# Nanobody mutations against acyl-coenzyme A thioesterase 13

Target, acyl-coenzyme A thioesterase 13: MEWQMEEEEDQEVTLVSAAPEKVICEMKVEEQHANKTGTLHGGLTATLVDSISTMALLCSERGLPGVSVDMNITYMSPAKIGEEIVITAQILKQGRTLAFATVDLTNKATGKLIAQGRHTKHLGN

Starting nanobody, numbered sequentially along the chain: QVQLQESGGGLVQAGGSLRLSCAASGSLSSNAFMGWYRQAPGKQREFVAISTPLFKLIAGSVKGRFTISRDNAKNTVYLQMNSLEPEDTAVYYCNVKEGSTKYWGQGTQVTVSA

Folding the sequences together gives this model.
């Protein structure tokens, strides 16, 4: 099973709140988001970590998206079709050239941690 | 460089619909983020929607009423605005982010009358 990247049933992530170093989004897991076992595809989780942590950087005063240096993801529990997840990105530190972020994916109904990512980005000069 | 041309704004009655378009001239990567922000009089510019290569991000305040779409062949992003409310009155700005570069359009006025 591969994740659909084309138009049609485009994934829609809802921005719940945006602050200079913290972004909270929500998404409902639907059939196009899932692997063969009916759970959120790990590749999409990685994409959310990358993109939502980048959004948190864009909300900062400096506002640069940067480029990825390192991304680490720990997958802890599945998210099934029909469940809603909360995606919380936080900037842990933003220096002149590097930014360090975390992104937590949690089940909206239970609060259970689905996955946690760490993302280090180079901001350029 | 890249220039952005917005269109589709105007005056509409509450409950109506408008479709905004933003065409980017020049060479733009399909990996660029393209989206919309808006600014009402006396308020700060706020996020409305953004299209990324793999998903769309939309503000909670317009979810279910606004839809963002993108035509990569034309380097154009669209904002379909349905069920418009007077509170949606604002100047809508197209925004494109590619690498470390951000581009802004000049804005298009949307006015929703009661």

All structures and binding effects described here are computed, and none has been measured.

## The CDR2 loop

Problem 1. The starting design is the first template, meaning the best design so far. It has no reliable pose, so binder Phe55 has no known partners. Give a verdict on F55V: tighter, looser or the same predicted binding?

Solution. Tighter, by prediction. A pose emerges, with Val55 against the target's strand residue Gln11 and helix residue Ser51. A compact side chain probably fits between strand and helix where a ring cannot. F55V joins the template.

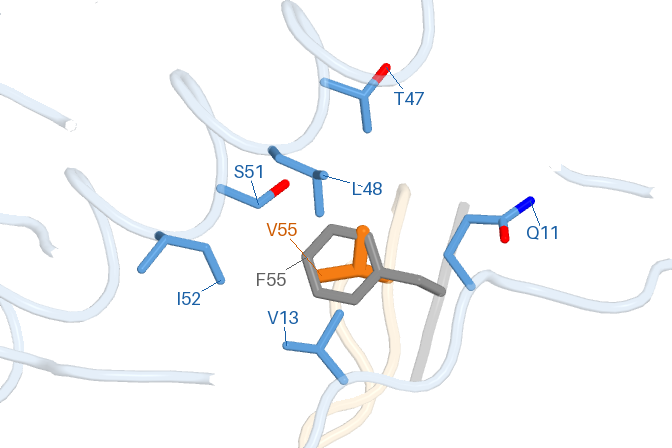
F55V near target Gln11 and Ser51, with the old side chain gray, the new one orange and target residues blue. Dashes in these pictures mark polar contacts in a single prediction; the text goes by what most predictions agree on, which may be fewer bonds.

Problem 2. Binder Ile58 rests against target Glu12, and its backbone hydrogen-bonds to the backbone of target Val13 and Leu15. How does I58W affect the computed favourability of binding?

Solution. It falls sharply, and the model can no longer place the binder reliably. The bulky indole may keep the two backbones from pairing. The template stays.

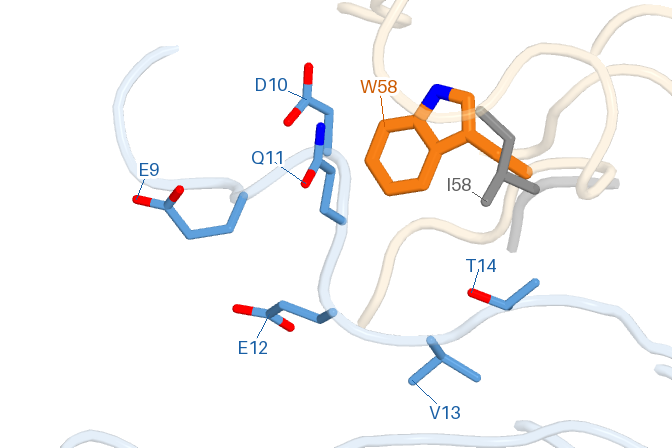
I58W near target Glu12, Val13 and Thr14.

Problem 3. Binder Leu54 touches Thr47 on the target helix. Would L54I make the binder better?

Solution. Probably not; it looks worse and is dropped. Ile54 still touches Thr47, while binder Val55 trades target Gln11 for Val13. The contacts do not explain the loss, though branching next to the backbone may constrain the loop.

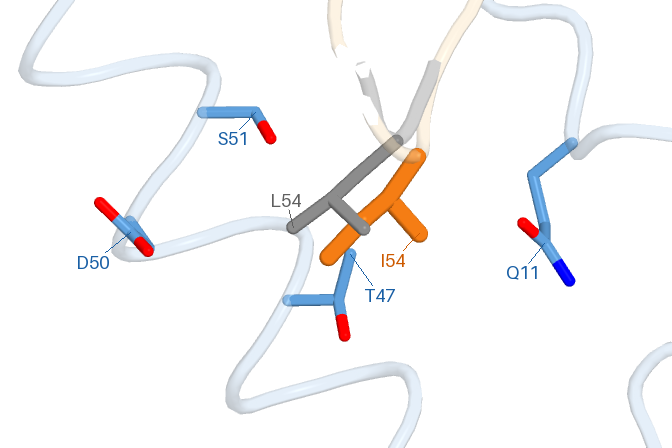
L54I near target Thr47, Asp50 and Ser51.

Problem 4. Binder Lys56 lies against target Asp10 and pairs through its backbone with target Gln11 and Val13. Does K56R leave the predicted affinity intact?

Solution. Yes, predicted affinity is about the same, and the template keeps lysine. Arg56 retains those contacts and adds salt bridges to target Asp10 and Glu12, while binder Phe47 loses target Met55. That loss may offset the gain, or the salt bridges may barely repay the cost of shedding water.

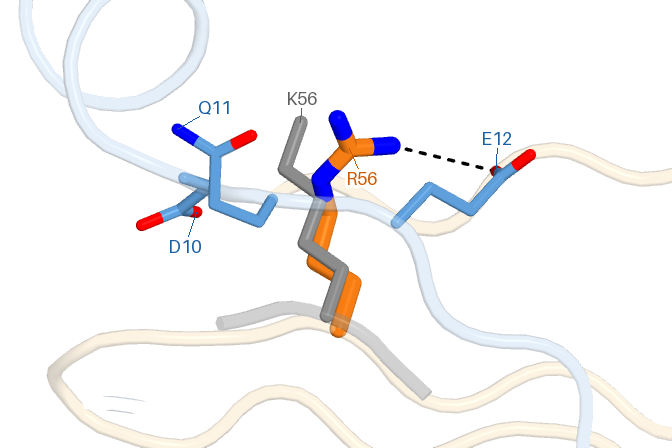
K56R near target Asp10, Gln11 and Glu12.

Problem 5. I58L replaces the binder isoleucine that touches target Glu12 and pairs with Val13 and Leu15. Claim: variant and template are predicted to bind about equally. True or false?

Solution. False; the variant is predicted to bind worse, so Ile58 stays. Leu58 makes the same contacts, which leaves the difference unexplained. Isoleucine's stronger preference for an extended backbone is a possible cause.

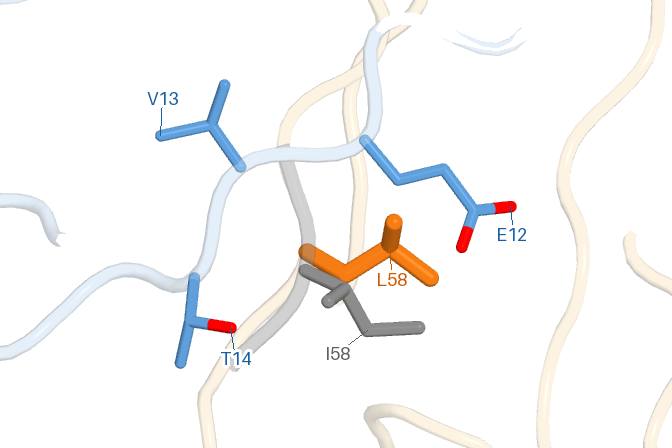
I58L near target Glu12, Val13 and Thr14.

## Side chains of CDR1 and CDR2

Problem 6. Binder Phe33, in CDR1, lies against Thr54 and Leu58 on the target helix. If the F33Q variant were built, would it be expected to outbind the template?

Solution. Probably not; it is predicted to fall far short and is discarded. No dependable pose remains. A polar amide is presumably a poor cover for this largely nonpolar patch.

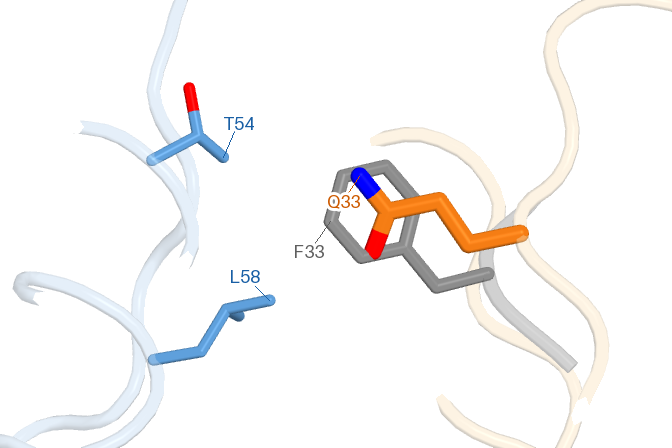
F33Q near target Thr54 and Leu58.

Problem 7. Binder Val55 sits against target Gln11 and Ser51. What is the verdict on V55W: tighter, looser or the same in the model?

Solution. Looser in the model, so valine stays. The pose becomes uncertain, as it is with phenylalanine here, suggesting too little room for an aromatic ring.

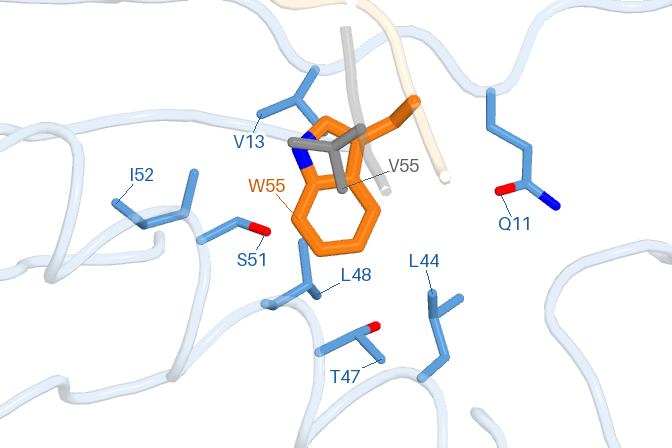
V55W near target Gln11, Leu48 and Ser51.

Problem 8. Binder Ile58 contacts target Glu12 and bonds to the backbone of Val13 and Leu15. What does I58N do to the computed favourability of binding?

Solution. It goes down, and the mutation is dropped. The pose shifts, and Asn58 only grazes target Val13, Thr14 and Leu15, without the backbone bonds. Binder Val55 moves from target Gln11 to Val13, binder Leu57 exchanges target Ile52 for added contact with Leu15, and binder Lys63 loses its hydrogen bond to target Thr14. Like tryptophan and leucine, asparagine may support strand pairing here less well than isoleucine.

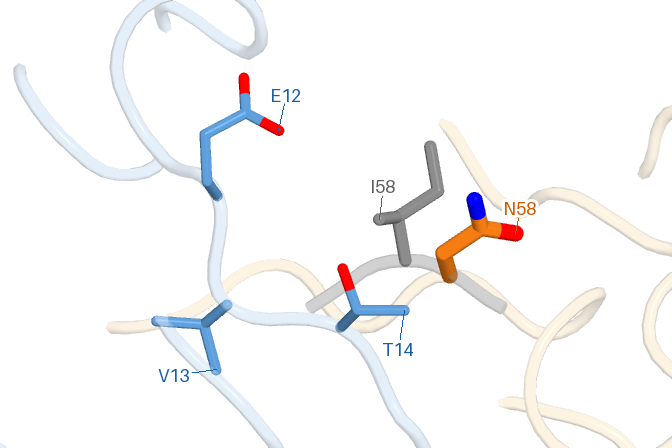
I58N near target Glu12, Val13 and Thr14.

Problem 9. The ring of binder Phe33 covers target Thr54 and Leu58. Would F33A improve the binder?

Solution. Probably not; it looks worse, and Phe33 stays. Ala33 makes no lasting contact, and binder Val55 loses target Gln11. A methyl group seems too short to reach the helix.

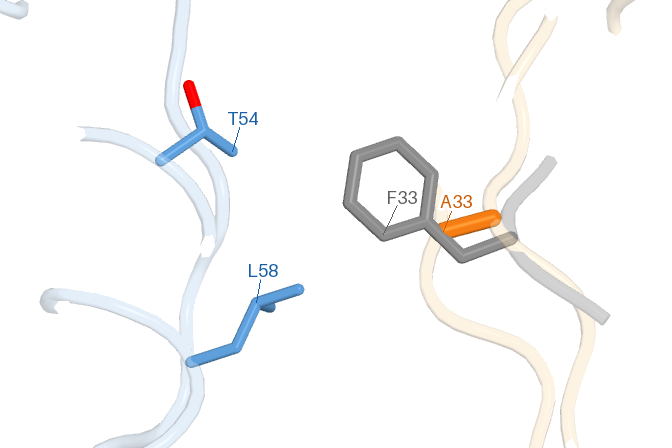
F33A near target Thr54 and Leu58.

Problem 10. F33E puts an acid in place of the binder ring that meets target Thr54 and Leu58. Does predicted affinity survive intact?

Solution. No, predicted affinity drops steeply, and the template stands. The binder has no settled placement. Since glutamine fares similarly, polarity beside target Leu58 is a likelier cause than charge alone.

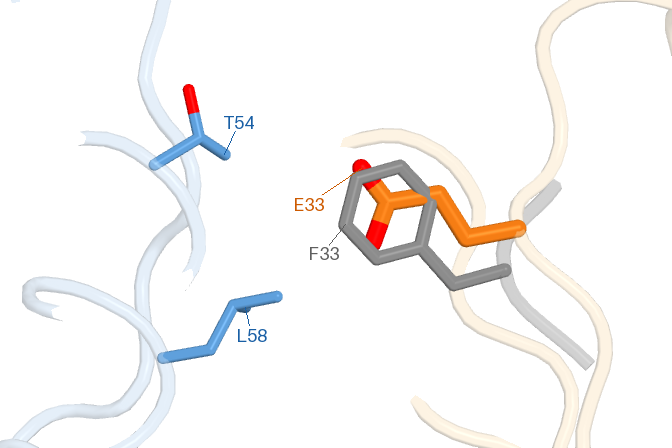
F33E near target Thr54 and Leu58.

Problem 11. V55E replaces the binder valine lodged between target Gln11 and Ser51. Claim: the variant and the template bind about equally in the model. True or false?

Solution. False; the variant is predicted to bind far worse and is set aside. It has no reliable pose. Burying a carboxylate in this narrow space probably costs too much.

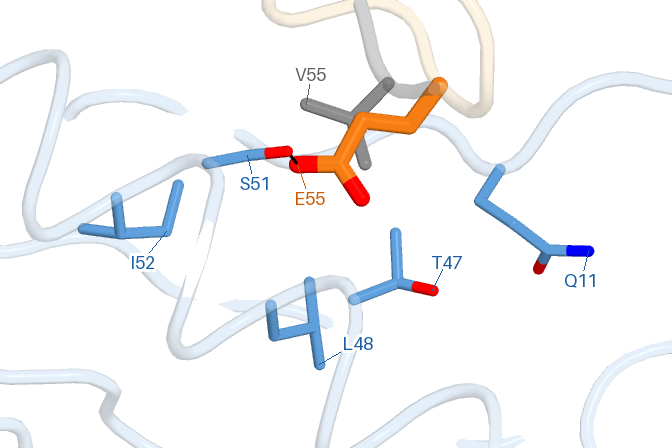
V55E near target Gln11, Leu48 and Ser51.

Problem 12. Binder Val55 still touches target Gln11 and Ser51. Once built, would a V55Y variant be expected to beat the template?

Solution. Probably not; its predicted binding is far weaker, so valine remains. Again no convincing pose is found, which fits a site too cramped for phenylalanine, tryptophan or tyrosine.

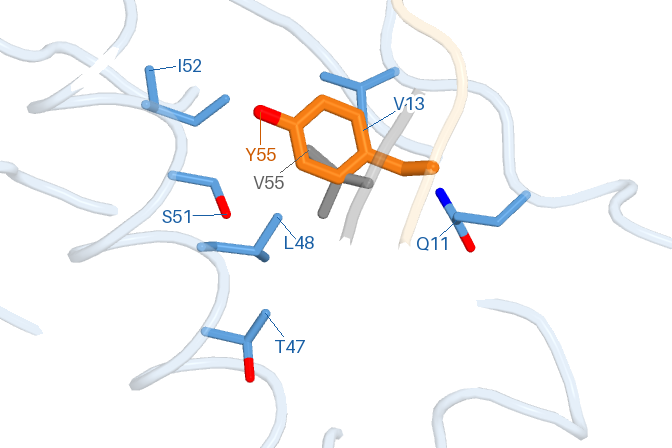
V55Y near target Gln11, Val13 and Ser51.

Problem 13. Binder Phe33 spans target Thr54 and Leu58. Is predicted binding with F33V tighter, looser or the same?

Solution. Looser, by prediction, and the template is unchanged. Val33 reaches Leu58 but not Thr54. Small nonpolar residues do less harm here than polar ones, yet the patch seems to need the ring's breadth.

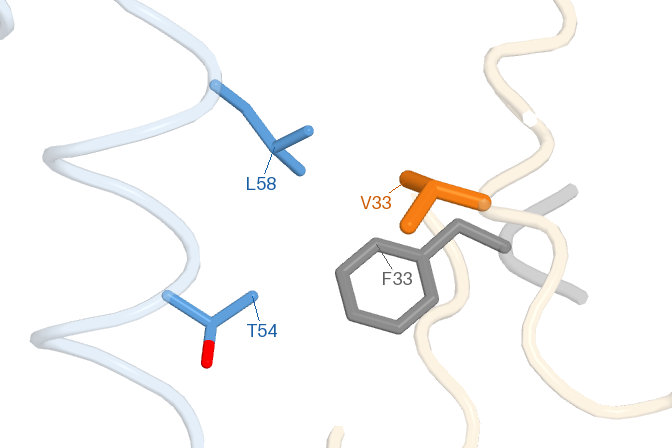
F33V near target Thr54 and Leu58.

## Contacts from CDR2 and CDR3

Problem 14. Binder Leu54 leans on target Thr47. How does L54G affect the computed favourability of binding?

Solution. It rises greatly, and L54G joins F55V in the template. Gly54 forms a backbone hydrogen bond with target Gln11, binder Thr52 gains a hydrogen bond to target Ser51, and binder Val55 shifts from target Gln11 to Val13. That shift also occurs with the poorer L54I, so it is unlikely to explain the gain. Glycine probably lets the loop adopt a shape that leucine and isoleucine hinder.

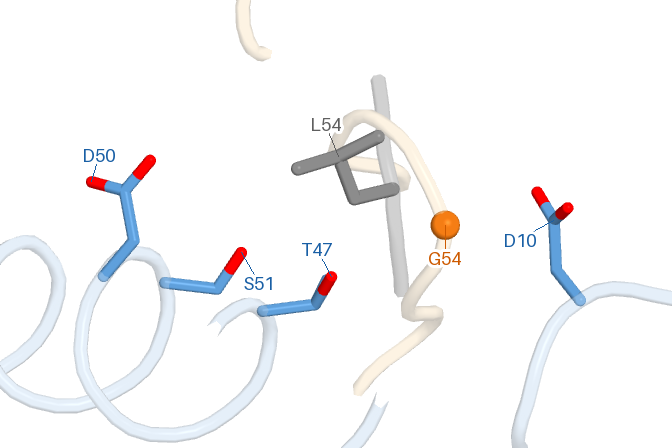
L54G near target Asp10, Thr47 and Ser51.

Problem 15. Binder Gly99, in CDR3, makes a backbone hydrogen bond with Gly66 in a target loop. Would G99V make a better binder?

Solution. Probably not; it looks about unchanged, and glycine stays. Val99 keeps the bond and nestles against target Gly66 and Val67. However, binder Gly60 and Lys102 lose hydrogen bonds to the backbone of target Leu15 and Arg62, respectively. Gains and losses may cancel.

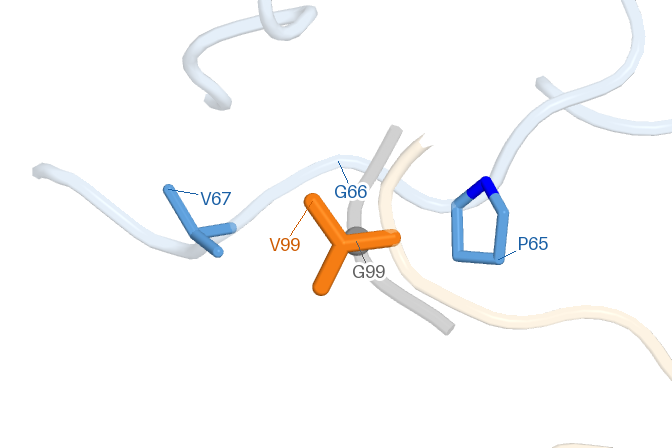
G99V near target Pro65, Gly66 and Val67.

Problem 16. Binder Leu57 contacts target Val13, Leu15, Cys25 and Met55. Does L57I leave the predicted affinity as it is?

Solution. No, predicted affinity increases, and L57I enters the template. Ile57 keeps Val13 and Met55, gives up Leu15 and Cys25, and reaches target Ile52, while binder Val55 gains target Leu48. Isoleucine may favour the extended backbone and seat the loop more snugly against the helix.

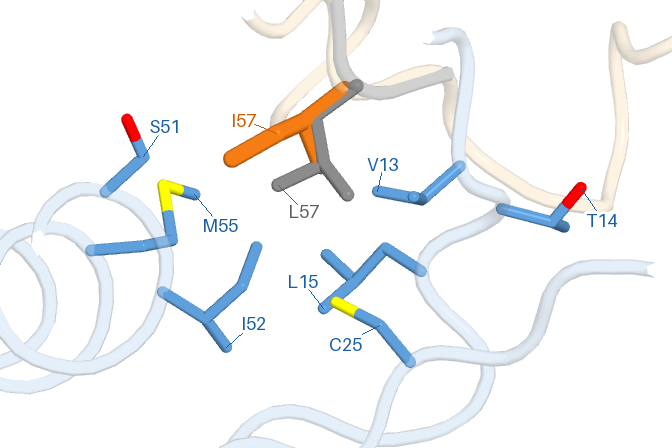
L57I near target Val13, Ile52 and Met55.

## The resulting complex

The best design overall carries L54G+F55V+L57I. It is predicted to bind far better than the start, and its interface is modelled with confidence.

Its sequence: QVQLQESGGGLVQAGGSLRLSCAASGSLSSNAFMGWYRQAPGKQREFVAISTPGVKIIAGSVKGRFTISRDNAKNTVYLQMNSLEPEDTAVYYCNVKEGSTKYWGQGTQVTVSA

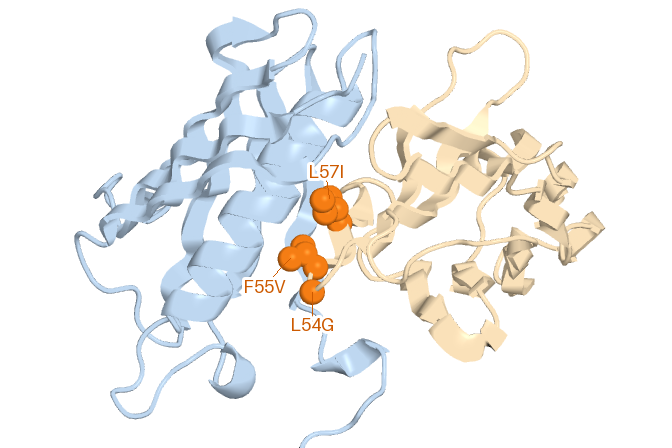
The whole final complex, with the target pale blue, the binder pale orange and the side chains changed by L54G+F55V+L57I as orange spheres.

## What the target wants from a binder

The predictions favour a binder that pairs with the target strand from Gln11 to Leu15, here through the backbones of binder Gly54, Lys56, Ile58 and Gly60. Position 54 does best as glycine and 58 as isoleucine, while 56 accepts lysine or arginine beside target Asp10.

Between that strand and the helix, the predictions favour compact, beta-branched nonpolar side chains. Binder Val55 meets target Val13, Thr47, Leu48 and Ser51, and binder Ile57 meets target Val13, Ile52 and Met55. Further along the helix, target Thr54 and Leu58 are best served by the broad ring of binder Phe33.

CDR3 meets the target loop from Arg62 to Gly66 through binder Lys97, Gly99 and Lys102, with valine tolerated at 99. Binder Phe47, Thr52 and Lys63 also contact the target, though no step varies them.

The predictions argue against aromatic or acidic residues at binder position 55, polar or small ones at 33, leucine or isoleucine at 54, and tryptophan, leucine or asparagine at 58. Added salt bridges or packing bring no predicted gain in the steps at 56 and 99, where other contacts are lost in exchange.